The target is the anti-sigma F factor antagonist from Clostridia: MRHERLRDAVVVYLQGELDHHCAQGVRREMDALIEDRRVKTLIIDMEDMAFMDSSGIGVILGRYRALRERGGRVQVRRMNRQVRRVFNLSGMGQIIEVIDG

The starting antibody Fv, numbered sequentially along each chain: VH: QVQLVQSGAEVKKPGASVKVSCKASGYTGTPDYMHWVRQAPGQGLEWMGRIRSSDGETKYAPRLQDRVTMTRDTSTSTVYMELSSLRSEDTAVYYCARLRDRPDSPEAVWGQGTTVTVSS VL: DVVMTQSPLSLPVTLGQPASISCKSSQSYPEVVSLLLINWFQQRPGQSPRRLIYKADNRDSGVPDRFSGSGSGTDFTLKISRVEAEDVGVYYCMQRRNEIDTFGQGTRLEIK

Modelled complex:
């Protein structure tokens, strides 16, 4: 999983599929990145994602809860039609910010 | 390695339509956005819109959204930009561009440009 | 609608001297988001545009280190530490907002 630091944010670049098979690995990598308590925002870029299911929602929600506990946030961007449908049907748009891009 | 090759120059009359193609070769990653940008003689760059190759989703510049249509043919790795109801102000060079900002595979490739001349 | 305003519009520079081009957005973003969205392009005479800088301060592949970008919020700058003859051309900033890309009007760099 590719990532970069941008001020007090970390941007992670997902690709391919985020499903039950790979969710555990993605979760571990994201957790390692946000262990740095200087990180206030996790930005999840989904431009290269083809597919996401409910396991992916769980990964995103878990990081939202972890960062919220210390005043941080999760933001997502660049969802394709399928990924956006899953995201919207889950109700995540009410608690996870979709940012411009 | 990545190259964008556009269709040839076009001369059109006002009221006609033009369809410009952009063929991509040498892909090293997954399909993503293809942008269209035009430049009238002596003028700056104007973004027209983009298409996502994987699902065909489009976003257009508000000034042009009533007249522009972007499509793709994934079997030939080609995207198309069609502009209808042409006016003399649409005379420009039209570029396609692939612009990625991922840190592991940044990629900025422009087509050679297609001159479209609209004259009465 | 976002307007990207460049200054100066014309920039005559002596070879070997520094150059600086300003770009201002008519609308602000949160500071971090603004960095994600800013690109700089060079267009040499008779050529297609070329990306120089993405995400405000990242040089694209093959871009000489005399080019640098900076800024945040609404104010962004492209600098050339020492202008060379091949730098002649027009420079554009571009910002994305609401999935729409907007170019500045361009800065023409010329050697005096």
């Amino acid at each position: 999983m590719r990532h970069e630091r941008l001020r007090d944010a970390v941007v992670v670049y997902l690709q391919g599929e985020l499903d039950h098979h790979c969710a555990q690995g993605v979760r571990r990598e994201m957790d390692a990145l946000i262990e740095d308590r200087r990180v206030k925002t996790l930005i999840i870029d989904m431009e290269d994602m083809a597919f996401m299911d409910s396991s992916g929602i769980g990964v995103i929600l878990g990081r939202y809860r972890a960062l919220r506990e210390r005043g941080g946030r999760v933001q997502v961007r660049r969802m394709n039609r399928q990924v956006r449908r899953v995201f919207n049907l889950s109700g995540m748009g009410q608690i996870i910010e979709v940012i411009d891009g | 390695q990545v190259q964008l090759v556009q269709s040839g120059a076009e001369v059109k009359k006002p009221g006609a339509s033009v369809k410009v193609s952009c063929k991509a070769s040498g892909y090293t990653g997954t399909p993503d956005y293809m942008h269209w940008v035009r430049q009238a003689p002596g003028q700056g760059l104007e973004w027209m819109g983009r298409i996502r190759s994987s699902d065909g989703e489009t976003k257009y510049a508000p000034r042009l959204q009533d007249r522009v249509t972007m499509t793709r043919d994934t079997s030939t790795s080609t995207v198309y930009m069609e502009l209808s109801s042409l006016r003399s102000e649409d005379t420009a060079v039209y570029y396609c561009a692939r612009l990625r900002d991922r840190p592991d595979s940044p990629e900025a490739v422009w087509g050679q440009g297609t001159t479209v001349t609209v004259s009465s | 609608d976002v307007v990207m305003t460049q200054s100066p519009l014309s920039l005559p520079v002596t070879l070997g001297q520094p150059a600086s081009i300003s770009c201002k957005s008519s609308q602000s973003y949160p500071e971090v988001v603004s960095l994600l969205l800013i690109n700089w392009f060079q267009q040499r005479p008779g050529q297609s545009p070329r990306r120089l800088i993405y995400k405000a301060d990242n040089r694209d592949s093959g871009v000489p280190d005399r080019f640098s970008g900076s800024g945040s919020g609404t104010d962004f700058t492209l600098k050339i530490s020492r202008v060379e003859a091949e730098d002649v051309g027009v420079y554009y900033c571009m910002q994305r907002r609401n999935e729409i890309d907007t170019f500045g009007q361009g800065t023409r760099l010329e050697i005096k």

All structures and binding outcomes here come from computation, not measurement.

## Light 37

Consider L to V at light position 37, in CDR-L1. Relative to the starting design, predicted affinity is raised, and this candidate becomes the reference. The leucine only grazes target R77 and D100, whereas the valine rests against D100. Light R97 also gains a salt bridge to that aspartate, although light V32 and heavy R52 lose contacts. The shorter side chain may let the light loops settle against the target's C-terminus.

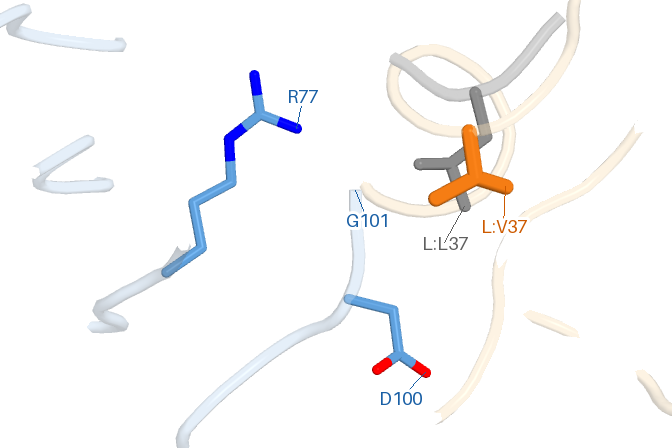
L to V at light 37, with the old side chain gray, the new one orange, and target R77, D100 and G101 blue. The close-ups each come from a single predicted structure, whose polar contacts are dashed; the description keeps to bonds found in a majority of the models.

## Heavy 102 and light 36

With R to S at heavy position 102 and L to N at light position 36, the candidate is predicted to bind far worse. In the reference, heavy R102 lies against target Y13 and pairs with target D48, while light L36 contacts target L6, I43 and R77. Small polar replacements probably give up both the charge pairing and the hydrophobic packing, but no reliable pose emerges to show this.

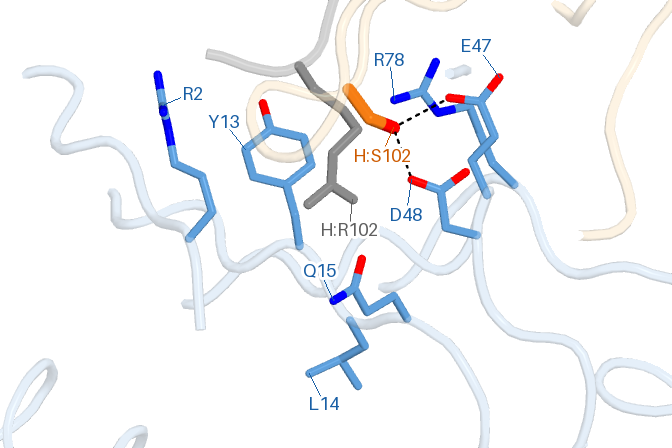
R to S at heavy 102, with target R2, Y13 and D48.

## Heavy 31 and light 97

Following P to F at heavy position 31 and R to L at light position 97, the complex shows severely impaired predicted binding and no dependable geometry. Leucine cannot keep the salt bridge from light R97 to target D100. Heavy P31 has no lasting target contact, though its rigid ring may shape CDR-H1. Either replacement could be responsible.

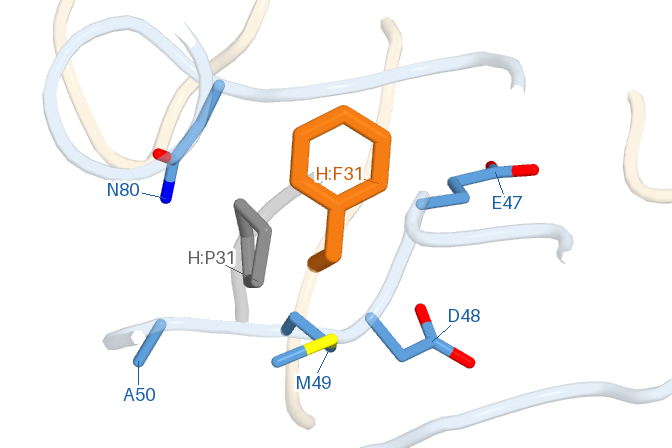
P to F at heavy 31, with target E47, D48 and N80.

## Heavy 100 and light 31

Consider R to H at heavy position 100 with E to M at light position 31. Expected affinity is sharply lowered, and the binder cannot be placed with confidence. The reference has salt bridges from heavy R100 to target D48 and from light E31 to target R7. Neither a mostly neutral histidine nor an uncharged methionine is likely to sustain them.

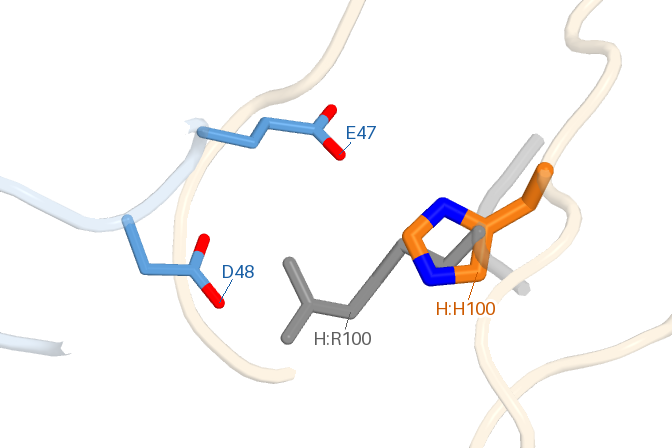
R to H at heavy 100, with target E47 and D48.

## Heavy 32

The candidate with D to N at heavy position 32, in CDR-H1, is predicted to bind better and becomes the reference. The aspartate makes no steady contact, while the asparagine hydrogen-bonds to the backbone of target E47. A neutral hydrogen-bond donor plausibly suits this acidic loop better than another negative charge. Elsewhere, heavy R102 gains a bond to the backbone of target L14, and light R97 loses its salt bridge.

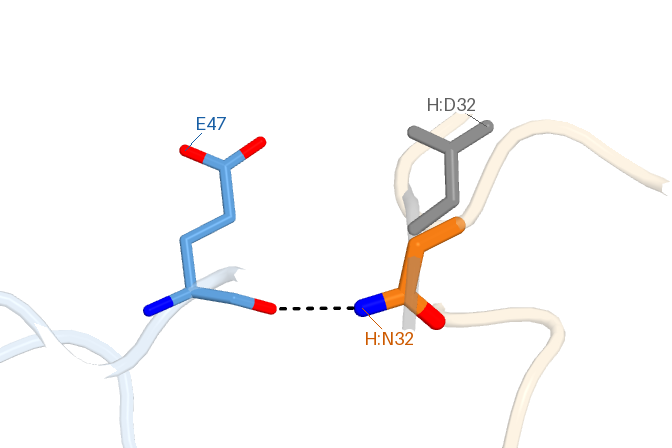
D to N at heavy 32, with target E47.

## Heavy 52

Following R to K at heavy position 52, in CDR-H2, the modelled complex shows impaired binding. The arginine sits against target N80, which the lysine scarcely reaches. Since both are positive, the loss probably reflects arginine's length and broad guanidinium group.

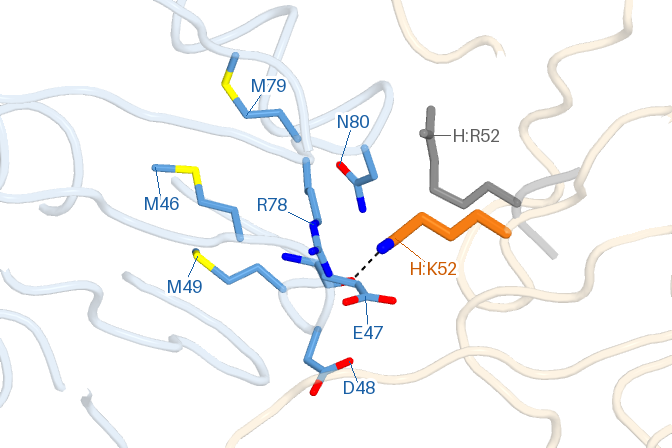
R to K at heavy 52, with target E47, M79 and N80.

## Heavy 54 and 55

Consider S to G at heavy position 54 with D to K at heavy position 55. Predicted affinity falls steeply, leaving no trustworthy pose. Heavy S54 only brushes target N80, but heavy D55 nestles against target R81 and shares backbone hydrogen bonds with it. Lysine may be repelled by that arginine, and glycine may loosen the loop.

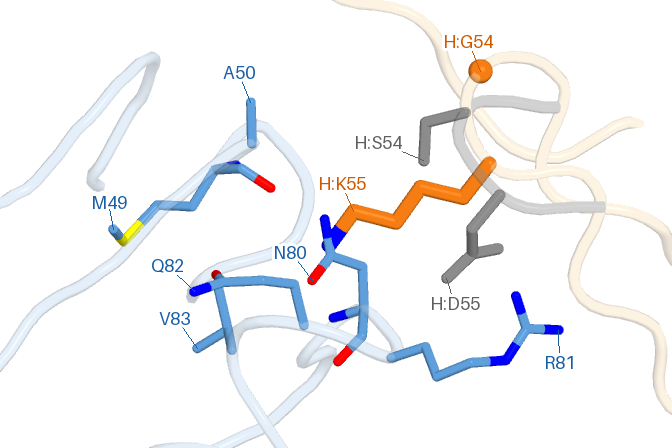
S to G at heavy 54 and D to K at heavy 55, overlaid on the reference pose with target N80 and R81.

## Heavy 100 and light 36

For R to K at heavy position 100 with L to V at light position 36, the prediction is much weaker binding, with no settled placement. Both replacements keep the chemical class but shorten the side chain. Heavy K100 may fall short of the arginine's partner, target D48, and light V36 may miss the leucine's contacts with target L6 and R77. Their effects cannot be separated.

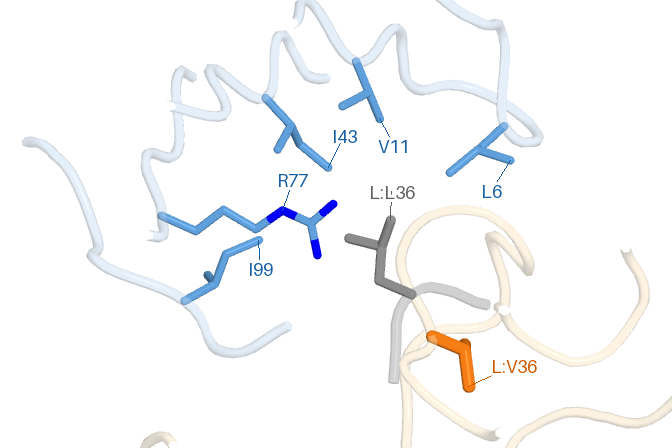
L to V at light 36, overlaid on the reference pose with target L6, I43 and R77.

## Light 97

Following R to H at light position 97, in CDR-L3, computed binding is essentially unchanged, so the reference keeps arginine. A glancing contact with target D100 gives way to a hydrogen bond from the histidine's backbone. The exchange appears to be roughly even.

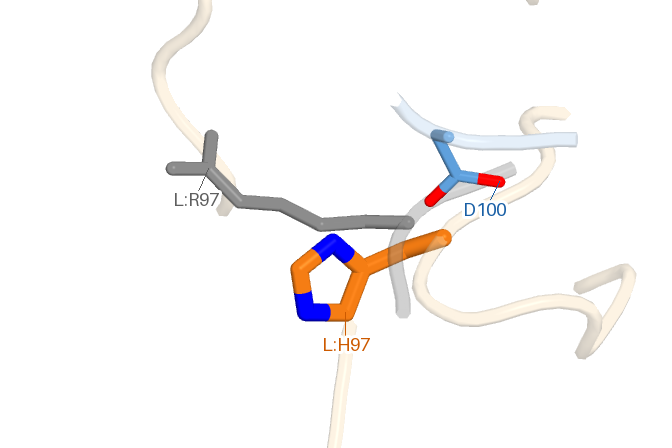
R to H at light 97, with target D100.

## Heavy 54 and light 96

Consider S to D at heavy position 54 with R to L at light position 96. Predicted affinity is greatly raised, and both replacements enter the reference. Heavy D54 turns a faint contact with target N80 into a hydrogen bond. Light L96 gives up the arginine's contacts with target G101 and only skims target R77, but it removes a positive charge beside target R78.

Heavy Y33 now lies against target R78, and heavy R52 bonds to the backbone of target E47, while heavy N32 and light N98 each lose a hydrogen bond. Added bonding and relieved repulsion may both contribute; neither replacement is tested alone.

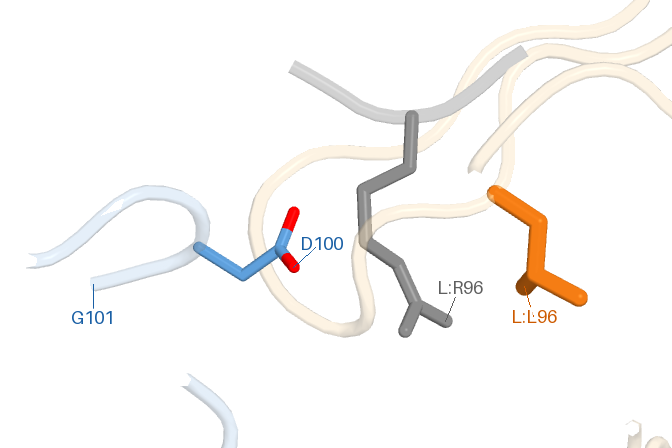
R to L at light 96, with target D100 and G101.

## Heavy 33 and 57

The candidate with Y to W at heavy position 33 and E to K at heavy position 57 is expected to bind far worse, and its pose is unresolved. Heavy Y33 fits against target E47 and R78, where tryptophan may be too bulky. Heavy E57 contacts target R81 and pairs with target R84, so lysine would likely turn attraction into repulsion.

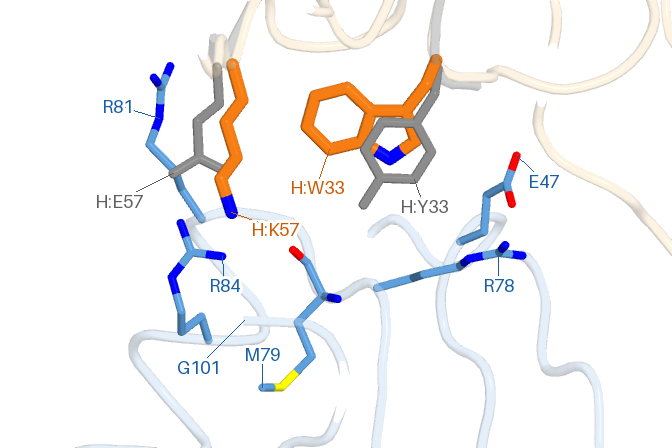
Y to W at heavy 33 and E to K at heavy 57, overlaid on the reference pose with target E47, R78, R81 and R84.

## Heavy 32 and 102

Following N to I at heavy position 32 and R to L at heavy position 102, modelled binding is badly impaired, and no convincing complex forms. Heavy N32 has only marginal contact with target E47 in the reference, whereas heavy R102 engages target Y13 and D48. Leucine cannot supply the salt bridge to D48, a plausible cost that also fits the earlier serine. Both candidates, however, carry a second replacement.

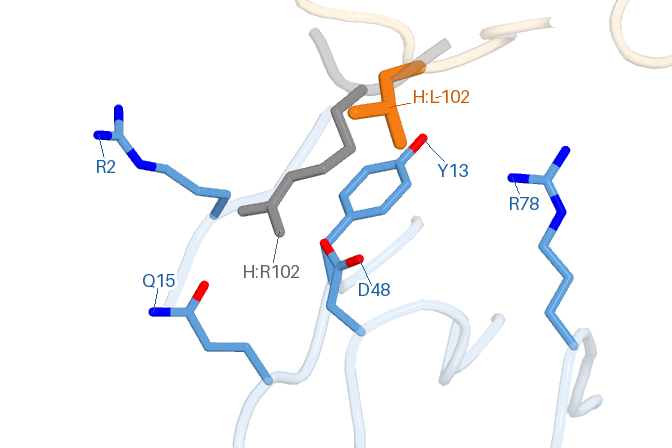
R to L at heavy 102, overlaid on the reference pose with target Y13 and D48.

## Heavy 100 and light 32

Consider R to L at heavy position 100 with V to Y at light position 32. Computed affinity is lowered. Heavy L100 loses the salt bridges to target E47 and D48. Light Y32 leaves the valine's contacts with target L6 and R7, bonding to target D8 and lying against target A9, T41 and I43. Light E31 switches from target R7 to R73.

The lost charge pairs probably matter. Still, a pose survives without heavy R100, so the larger drops with histidine and lysine may owe something to their accompanying replacements.

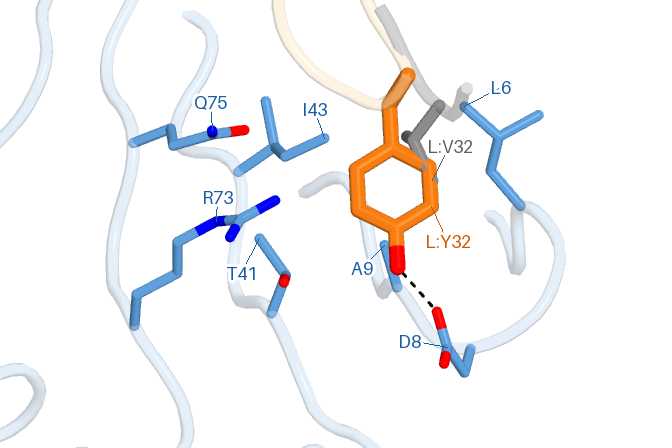
V to Y at light 32, with target D8, A9, T41 and I43.

## Heavy 103 and light 99

With P to K at heavy position 103 and E to Q at light position 99, the candidate is predicted to bind worse. Heavy K103 trades the proline's packing against target Y13 for a backbone hydrogen bond to target E4. Light Q99 engages target D100 and G101 more closely than the glutamate does, but light R97 and N98 lose polar contacts. The new bonds apparently do not cover these losses.

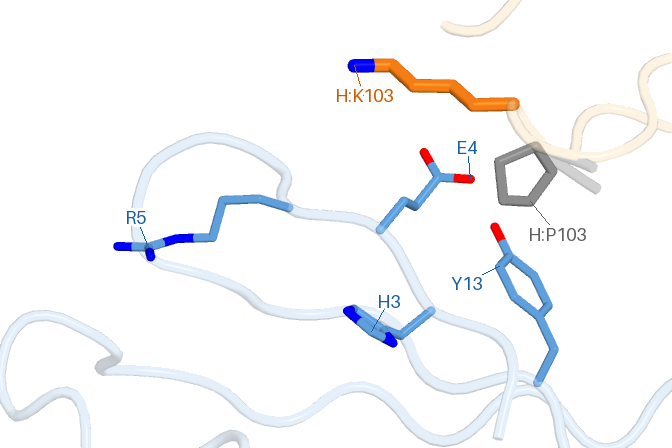
P to K at heavy 103, with target E4 and Y13.

## Heavy 55 and 104

Following D to S at heavy position 55 and D to L at heavy position 104, predicted binding is greatly impaired, with no reliable pose. In the reference, heavy D55 sits against target R81, and heavy D104 forms a salt bridge with target R2. Removing both acids probably weakens attraction at separate basic sites, in unknown shares.

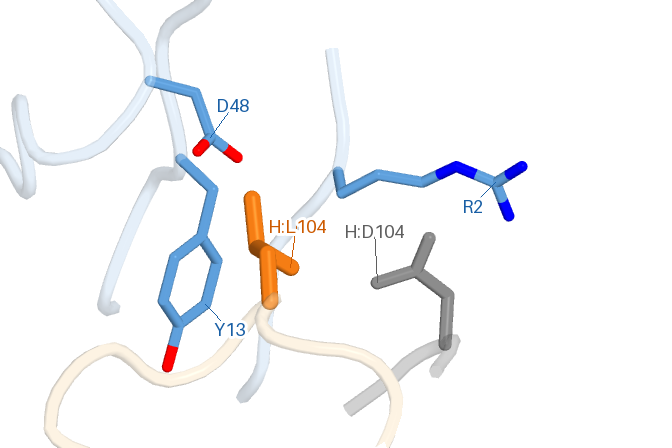
D to L at heavy 104, overlaid on the reference pose with target R2, Y13 and D48.

## Overall best and target preferences

The best candidate carries L to V at light 37, R to L at light 96, D to N at heavy 32 and S to D at heavy 54. It is predicted to bind far better than the start, with a confidently modelled interface.

Its sequence: VH: QVQLVQSGAEVKKPGASVKVSCKASGYTGTPNYMHWVRQAPGQGLEWMGRIRSDDGETKYAPRLQDRVTMTRDTSTSTVYMELSSLRSEDTAVYYCARLRDRPDSPEAVWGQGTTVTVSS VL: DVVMTQSPLSLPVTLGQPASISCKSSQSYPEVVSLLVINWFQQRPGQSPRRLIYKADNRDSGVPDRFSGSGSGTDFTLKISRVEAEDVGVYYCMQLRNEIDTFGQGTRLEIK

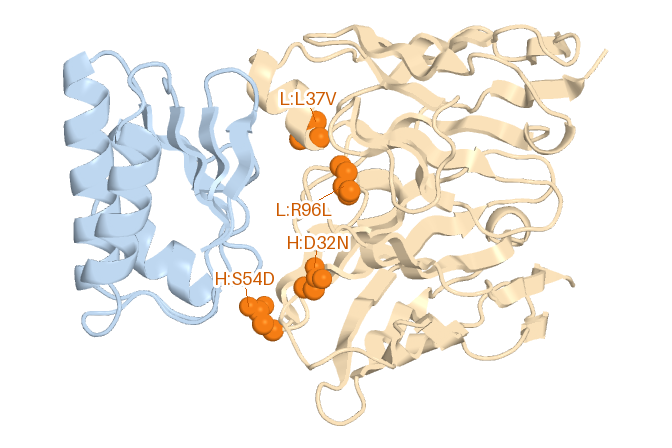
The final complex, with the target pale blue, the binder pale orange, and side chains that differ from the start as orange spheres.

The predictions favor matching charge patch by patch. Heavy R100 and R102 meet the target's acidic E47 and D48 loop, while heavy D55, E57, D101 and D104 face target R81, R84, R78 and R2, respectively. Light E31 and K55 pair with target R7 and E4. Around target E47 and N80, the preference is for hydrogen-bonding side chains: asparagine at heavy 32, arginine at heavy 52 and possibly aspartate at heavy 54.

For packing, the predictions favor keeping heavy Y33 against target E47 and R78, heavy P103 against target Y13, and hydrophobic light V32, L35 and L36 around target L6, with a compact valine at light 37. They disfavor lysine at heavy 52 and suggest avoiding shorter side chains at heavy 100, heavy 102 and light 36, as well as positive charge near the target's arginines at heavy 55, heavy 57 and light 96. Most of this rests on paired replacements or modelled contacts, so the predicted preferences at heavy 32, heavy 52 and light 37 are the firmest.